The target is the CdiI immunity protein domain-containing protein from Pseudomonas.

Target sequence: MNPPLTELQQFFGGYFNQDWLEDHPTADNVIGSFLADSDENTIIIVKTEILELIASYTNESDLQKNLLNEQYCYYYYPIEWSSGLLWLHHIINIFDDHLLNARGKH

Starting minibinder sequence: VKKRKKARKYFRPEAGAPHHRIPPKEMDKMLELMDELLKAVKAKSGNLSEEEKEELKKELQKRWFEMLMKAQ

Predicted starting complex, target first:
């Protein structure tokens, strides 16, 4: 019996799925779609899990295998990003900008 | 009146999702091949237009997807 997926696995597998290029022009557009679909609590949980990944890996090879296999991400990020660490921080920046804008609209 | 927000995409590998976890040794071989292809693309990029670079990037992404599907 498989364990339930984490919110991070739902983010990567659900949004960076096998068809993501057909649905979105860029990886950043995919991230934006997740943010538009998700409540603030979910976004914070995924951000926290990204930070935990960043803290858990000391080399690109192990991080890359985790992202592209264990996290179900179909986006081969090395095409655009020199490391998974840089890409993960980029995602966090986009999340933070979104969370700031949501607070400003209240 | 409360309106529900659009439902988030929900991912279930057990429900027939096309990807699965790949054995570590096979994953290593796939990533090594992709790294060699990426290095070859980068070596050519200095001589390519932005449109040619984008085409090669899309080809690399397609190659990665094909490798994932074959590994099933």
């Amino acid at each position: 019996m498989n364990p339930p997926l984490t919110e991070l696995q739902q983010f990567f597998g659900g949004y960076f799925n096998q068809d993501w290029l057909e649905d979105h022009p860029t990886a950043d557009n995919v991230i934006g779609s997740f943010l538009a679909d998700s409540d603030e609590n979910t976004i914070i949980i995924v951000k926290t899990e990204i930070l935990e990944l960043i803290a858990s890996y000391t080399n690109e090879s192990d991080l890359q295998k985790n992202l592209l296999n264990e996290q179900y991400c179909y986006y081969y990020y090395p095409i655009e990003w020199s490391s998974g660490l840089l890409w993960l921080h980029h995602i966090i920046n986009i999340f933070d900008d979104h969370l700031l804008n949501a607070r400003g609209k209240h | 009146v409360k309106k529900r927000k659009k439902a988030r995409k929900y991912f279930r590998p057990e429900a027939g999702a096309p990807h699965h976890r790949i054995p570590p040794k096979e994953m290593d071989k796939m990533l090594e091949l992709m790294d060699e292809l990426l290095k070859a693309v980068k070596a050519k990029s200095g001589n390519l237009s932005e449109e040619e670079k984008e085409e090669l990037k899309k080809e690399l992404q397609k190659r990665w997807f094909e490798m994932l599907m074959k590994a099933q």

All structures and binding effects described here are computed predictions, not measurements.

## Variant 1: Leu31 to Ala

Leu31, in the binder's first helix, rests against target Gln64 and Lys65. Replacing it with Ala would probably leave binding unchanged, so the starting design remains the parent sequence. Ala only grazes target Gln64 and Tyr76, while binder His19 and His20 gain hydrogen bonds to the backbone of target Asn69, which may offset the lost packing.

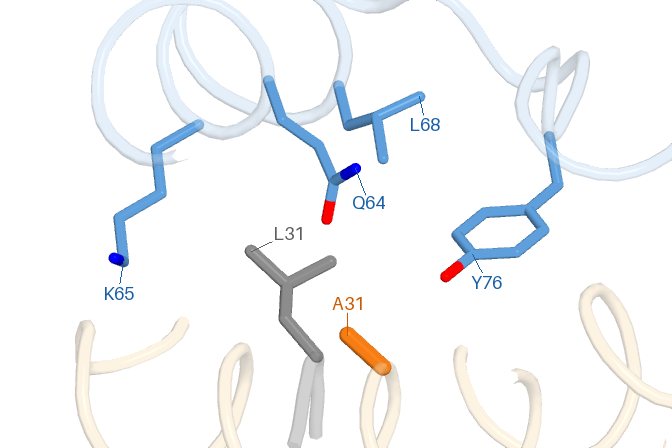
Leu31 to Ala near target Gln64, Lys65, Leu68 and Tyr76, with the old side chain gray, the new one orange and target residues blue. Here and below, any dashes link polar atoms that lie close in one sampled model; the description keeps to bonds found in a majority of the models.

## Variant 2: Met34 to Pro, Leu38 to Ala

Further along that helix, Met34 meets target Tyr76 and Leu38 meets target Pro78. The pair appears severely detrimental to predicted binding and is dropped. Pro34 still reaches the tyrosine, but Ala38 loses its partner. Proline may distort the helix and alanine gives up hydrophobic contact; either could be responsible.

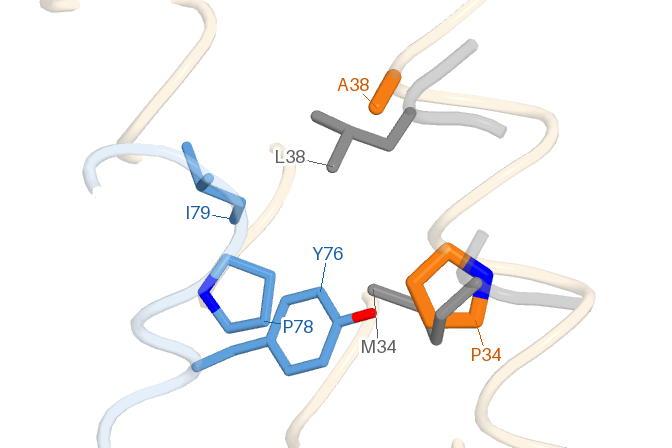
Met34 to Pro and Leu38 to Ala, with target Tyr76, Pro78 and Ile79.

## Variant 3: Lys9 to Leu, Lys57 to Arg

Binder loop residue Lys9 lies against target Gly14 and Tyr15, hydrogen bonding to the latter through the backbone. Lys57, in the second helix, touches target Ile79 and forms a salt bridge with Glu80. These replacements seem not to matter for predicted binding and are not kept. The binder repositions, Leu9 disengages and Arg57 retains only target Ile79, suggesting that the lost interactions are dispensable.

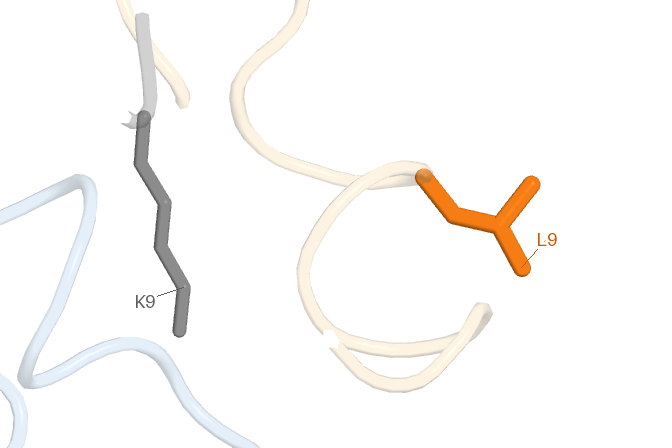
Lys9 to Leu, with the old binder overlaid on the new pose and no target residue near enough to draw.

## Variant 4: Arg21 to Lys, Trp64 to Tyr

Binder Arg21, in the loop, forms a salt bridge with target Glu70, while Trp64, in the second helix, contacts target Leu68 and Tyr76. In a word, the prediction is better, and both replacements enter the parent sequence. Lys21 now lies against target Tyr72, although later models also show the salt bridge. Tyr64 keeps target Tyr76, and binder Met27 takes over the contact with target Leu68. A smaller ring may let the helices settle more closely, but neither replacement is tested alone.

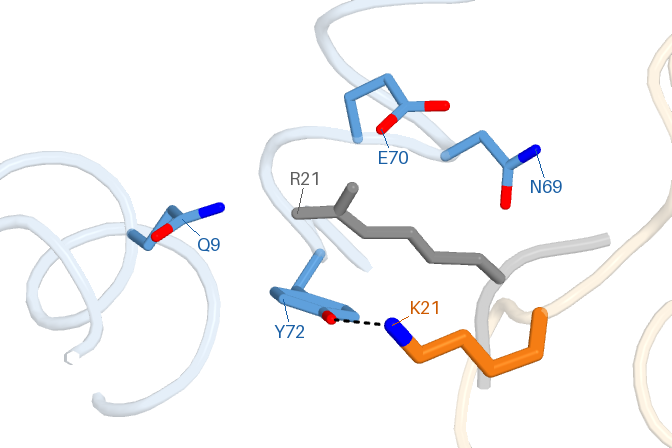
Arg21 to Lys, with target Gln9, Asn69, Glu70 and Tyr72.

## Variant 5: Leu60 to Phe

Leu60, in the binder's second helix, touches target Ile79. The Phe variant is predicted to associate less readily than the parent sequence and is set aside. Its ring keeps that contact and adds target Tyr76, so the contacts alone do not explain the decline. The ring may be too bulky here.

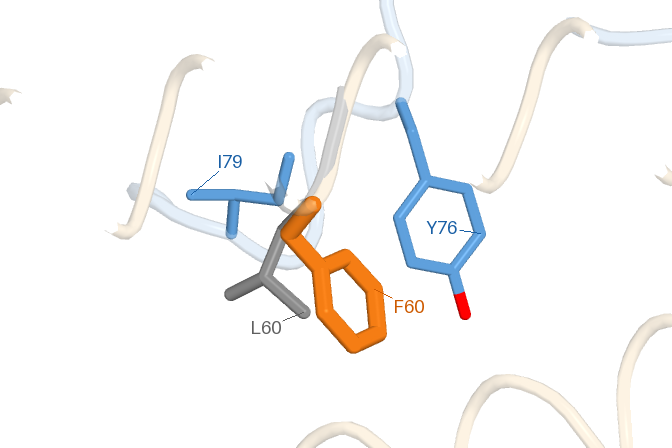
Leu60 to Phe beside target Tyr76 and Ile79.

## Variant 6: Ala17 to Tyr, His20 to Val

Both positions are in the binder's loop, where Ala17 brushes target Gln18 and His20 has no consistent partner. Together the replacements make no real difference to modelled binding, and the parent sequence stands. Tyr17 still only brushes that glutamine and Val20 skims target Tyr72 and Tyr74, probably too lightly to matter.

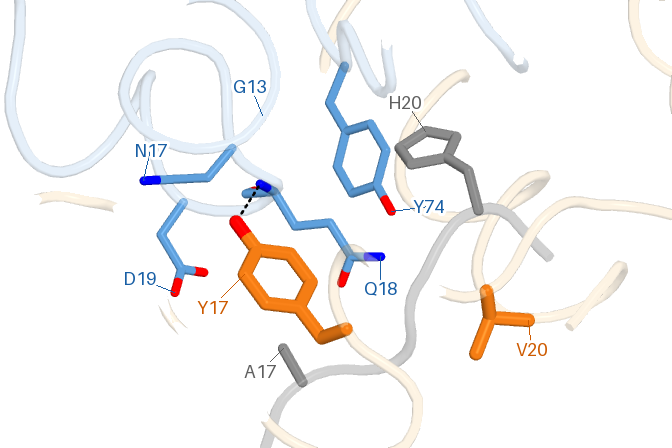
Ala17 to Tyr and His20 to Val near target Gln18 and Tyr74, with the old binder overlaid on the new pose.

## Variant 7: Phe65 to Leu

Phe65, in the binder's second helix, sits against target Gln18 and Tyr74. With Leu in its place, binding would probably improve, and the replacement is carried forward. Leu keeps the same partners, so no new contact accounts for the gain. A smaller, more flexible hydrophobic side chain may fit between them more easily.

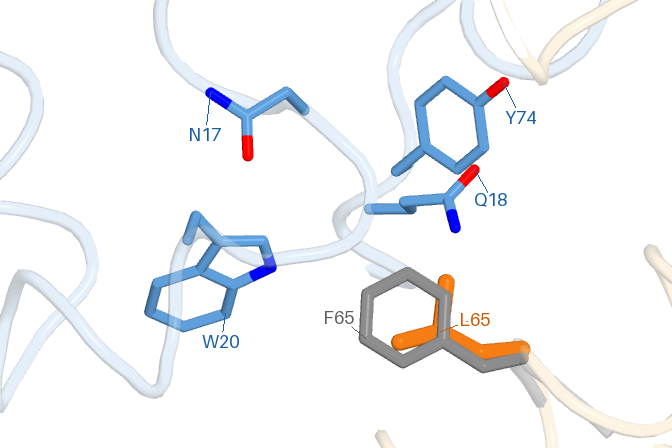
Phe65 to Leu among target Asn17, Gln18, Trp20 and Tyr74.

## Variant 8: Ala17 to Arg

In the current parent sequence, loop residue Ala17 has no lasting contact with the target. Arg appears inconsequential for predicted binding and is not adopted. It finds no partner either, consistent with a position that mostly faces solvent.

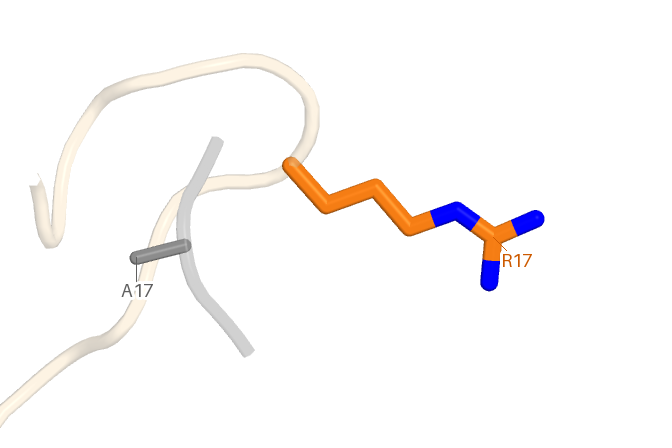
Ala17 to Arg, with the old binder overlaid on the new pose and no target residue within drawing range.

## Variant 9: Val1 to Leu

Val1, at the binder's N terminus, does not engage the target. Leu seems to have no bearing on computed binding, so Val stays. The longer side chain also remains free, presumably too far from the interface to contribute.

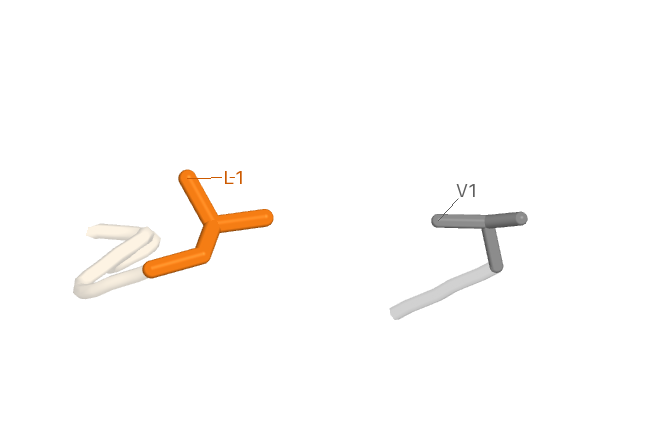
Val1 to Leu, with the old binder overlaid on the new pose and no target residue close enough to show.

## Variant 10: Arg8 to Ser

Binder loop residue Arg8 forms a salt bridge with target Glu7 and touches Tyr15 and Asp37. The predicted verdict on Ser is neutral, and it is not retained. The binder shifts and both Ser8 and Lys9 let go, while binder Phe11 gains target Gly14. As in variant 3, the contacts of positions 8 and 9 look expendable.

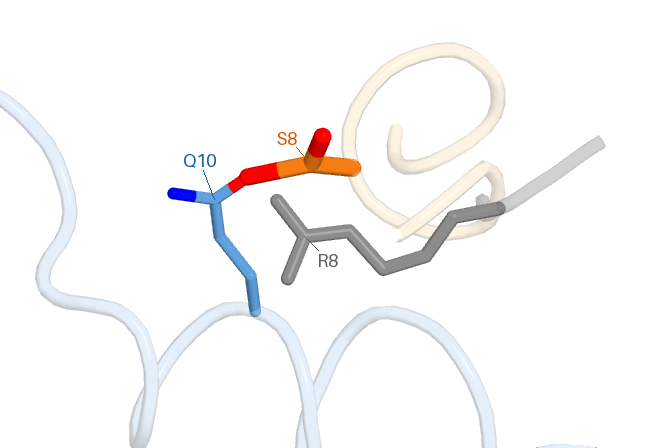
Arg8 to Ser near target Gln10, with the old binder overlaid on the new pose.

## Variant 11: Met34 to Leu, Gln61 to Leu

Binder Met34 touches target Tyr76. Gln61, in the second helix, lies against target Trp20 and Leu21 and hydrogen bonds to the backbone of Tyr74 and Tyr76. This variant is expected to bind less well than the parent sequence and is discarded. Leu34 keeps its partner, while Leu61 adds packing with target Tyr75, Tyr76 and Ile79 but cannot make those hydrogen bonds. Covering unpaired backbone groups may be costly, though the change at 34 could also contribute.

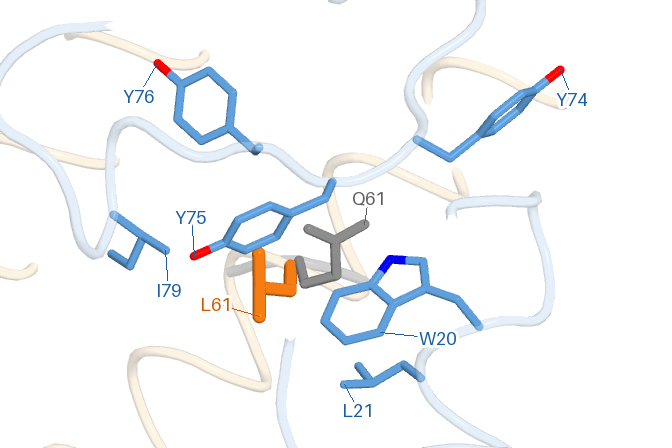
Gln61 to Leu, with target Trp20, Leu21, Tyr74, Tyr75, Tyr76 and Ile79.

## Variant 12: Lys21 to His, Leu31 to Gln

Binder Lys21 now touches target Tyr72 and pairs with Glu70, while binder Leu31 rests on target Gln64 and Lys65. Replacing both greatly hurts predicted binding, and neither change is kept. His21 loses both partners and merely grazes target Asn69; Gln31 hydrogen bonds to target Gln64 but leaves Lys65. Since Ala is tolerated at 31, the loss at 21 is a plausible cause, but a polar group at 31 may carry its own penalty.

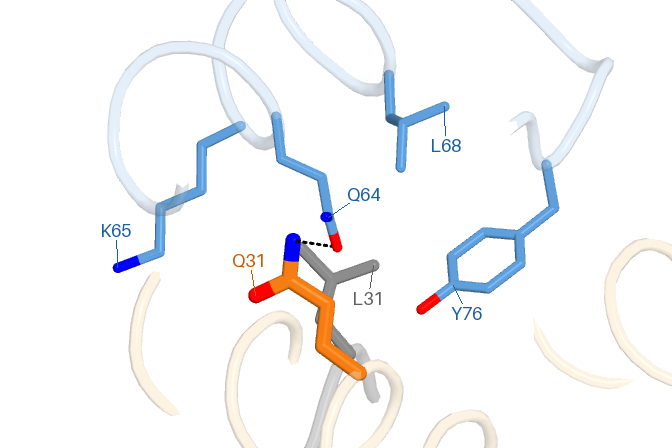
Leu31 to Gln, with target Gln64, Lys65, Leu68 and Tyr76.

## Variant 13: Glu14 to His, Gln61 to Tyr

Binder loop residue Glu14 skims target Asn2, and Gln61 bonds to the target backbone beside Trp20 and Leu21. With both replaced, binding would probably be much the same, so the parent sequence is unchanged. His14 has no partner. Tyr61 gives up the hydrogen bonds and touches the same residues as Leu61 did. Those bonds are therefore not indispensable, perhaps because a broad aromatic ring can compensate.

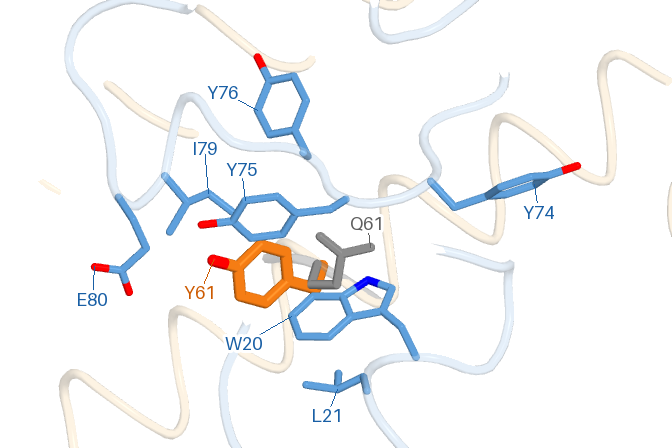
Gln61 to Tyr among target Trp20, Leu21, Tyr74, Tyr75, Tyr76 and Ile79.

## Variant 14: Pro24 to Glu

Pro24, in the binder's first helix, makes no persistent target contact. Glu appears to leave modelled binding where it was and is not taken up. It forms a salt bridge with target Lys65, but an exposed charge pair often gains little over contact with water.

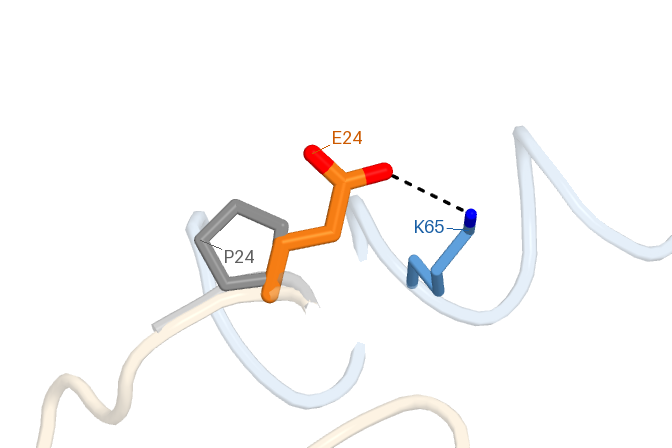
Pro24 to Glu beside target Lys65.

## Variant 15: His19 to Phe, Gln61 to Ile

Binder loop residue His19 touches target Tyr72 and Tyr74 and hydrogen bonds to the latter, whose backbone also pairs with binder Gln61. The replacements seem to hurt predicted binding and are left behind. Phe19 retains only target Tyr72, and Ile61 touches only target Trp20 and Ile79. Both positions lose their hydrogen bonds with little packing in return, and either could explain the result.

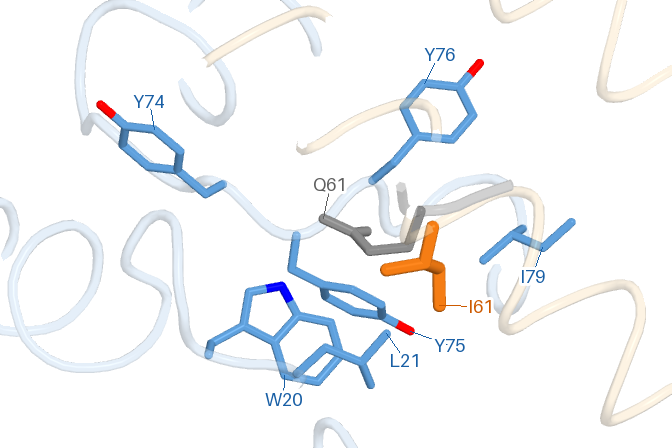
Gln61 to Ile, with target Trp20, Leu21, Tyr74, Tyr75, Tyr76 and Ile79.

## Variant 16: Tyr10 to Asn, His19 to Arg

In the binder's loop, Tyr10 lightly touches target Gln10, and His19 engages target Tyr72 and Tyr74. The prediction comes out better, and both replacements join the parent sequence. Asn10 has no partner. Arg19 stays against both tyrosines and trades its predecessor's hydrogen bonds for one to the backbone of target Leu68, while binder Pro18 gains target Tyr72. Arginine's reach and flat, polar tip plausibly suit this aromatic patch, although Asn10 may share the credit.

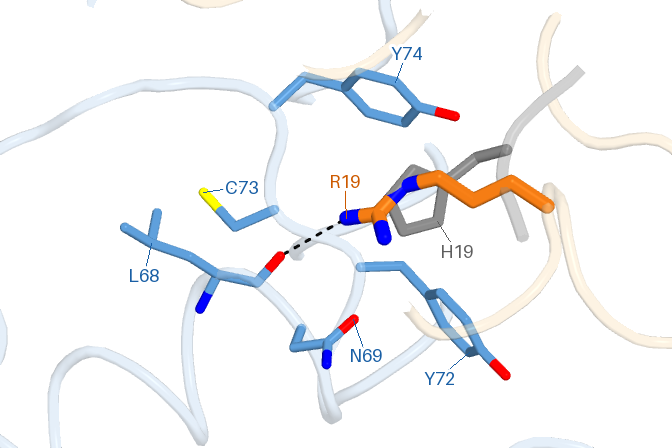
His19 to Arg, with target Leu68, Asn69, Tyr72, Cys73 and Tyr74.

## Variant 17: Leu31 to Phe

Binder Leu31 still lies against target Gln64 and Lys65. The Phe variant is predicted to associate less readily than the parent sequence, so Leu stays. The ring adds target Leu68 and Tyr76 to its partners. Given the tolerance for Ala, crowding is a reasonable explanation: this site seems to accept less bulk more easily than more.

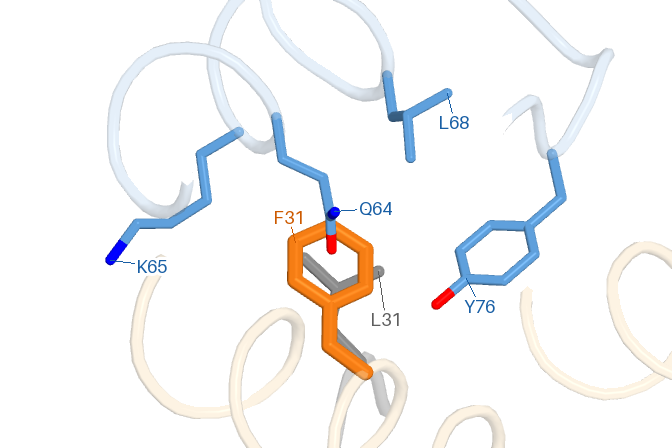
Leu31 to Phe against target Gln64, Lys65, Leu68 and Tyr76.

## Variant 18: Gly16 to Ile, Leu68 to Val

Binder Gly16, in the loop, is clear of the target, while binder Leu68, in the second helix, touches target Tyr74. Together the replacements do not change expected binding, and neither is kept. The binder moves, but Ile16 remains unengaged and Val68 keeps the tyrosine, so a shorter hydrophobic side chain may suffice there.

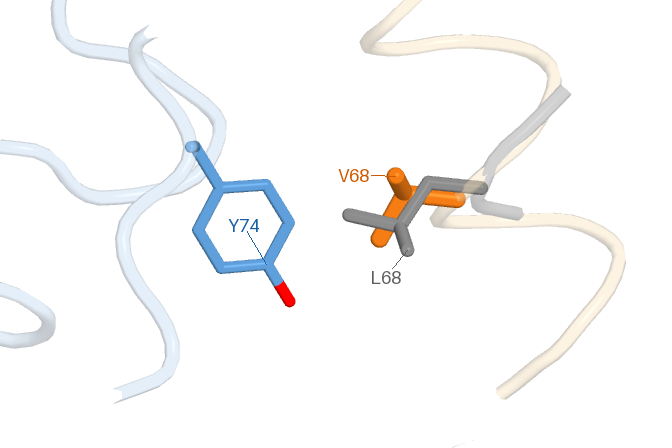
Binder Leu68 to Val beside target Tyr74.

## Variant 19: Gly16 to Ile

Here the contact-free binder Gly16 is replaced alone. With Ile, binding would probably be compromised, and the variant is dropped. The binder shifts, Ile16 settles against target Leu5, Gly13, Gly14 and Tyr72, and binder Leu65 loses target Gln18. Ile may be competing for the patch that binder Phe11 occupies in the parent sequence. It does not reach that patch in variant 18, though why Val68 would make this difference is unclear.

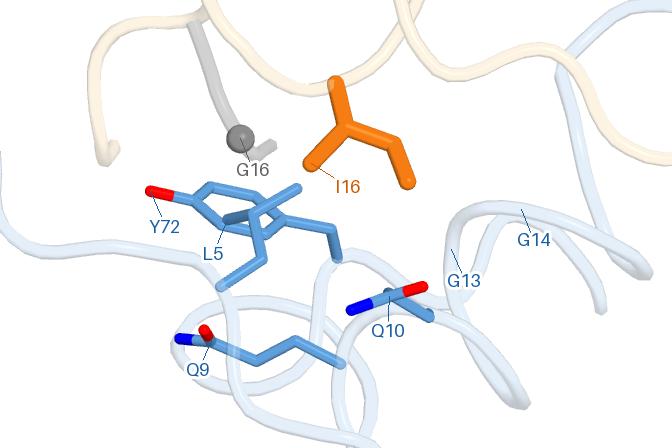
Gly16 to Ile near target Leu5, Gly13, Gly14 and Tyr72, with the old binder overlaid on the new pose.

## What this target wants

The best design is variant 16, carrying Tyr10 to Asn, His19 to Arg, Arg21 to Lys, Trp64 to Tyr and Phe65 to Leu. It is predicted to bind far better than the starting design, with a confidently modelled interface.

Final sequence: VKKRKKARKNFRPEAGAPRHKIPPKEMDKMLELMDELLKAVKAKSGNLSEEEKEELKKELQKRYLEMLMKAQ

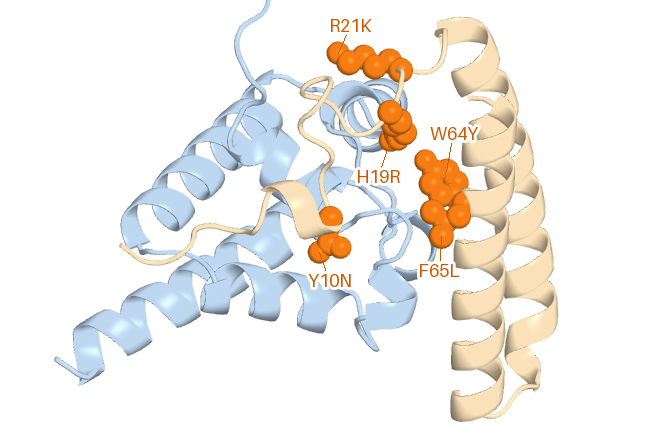
The final complex, with the target pale blue, the binder pale orange and side chains that differ from the start as orange spheres.

The predictions favor moderately sized side chains around target Tyr74, Tyr76 and Ile79: Leu at binder positions 60 and 65, Tyr at 64, and a small to medium hydrophobic residue at 68. Binder position 61 does best with Gln, which satisfies the target backbone, or possibly Tyr. On the first helix, they favor keeping Met34 and Leu38 against target Tyr76 and Pro78, with Leu or Ala at 31.

In the loop, they favor long, positive side chains at binder positions 19 and 21, lying against target Tyr72 while reaching the Leu68 backbone and Glu70, respectively. Binder Phe11 on target Gly13 and Gly14, Ile22 at target Asn69, Met27 on target Leu68 and the salt bridge from Asp28 to target Lys65 complete much of the modelled interface, but are never varied. Binder positions 1, 8, 9, 17 and 24 show little influence.

The predictions argue against Phe at binder positions 31 or 60 and against Ile alone at 16, all of which add contacts yet fare worse. With less certainty, because the replacements come in pairs, they also disfavor Leu or Ile at 61, Phe at 19, His at 21, Gln at 31, Pro at 34 and Ala at 38.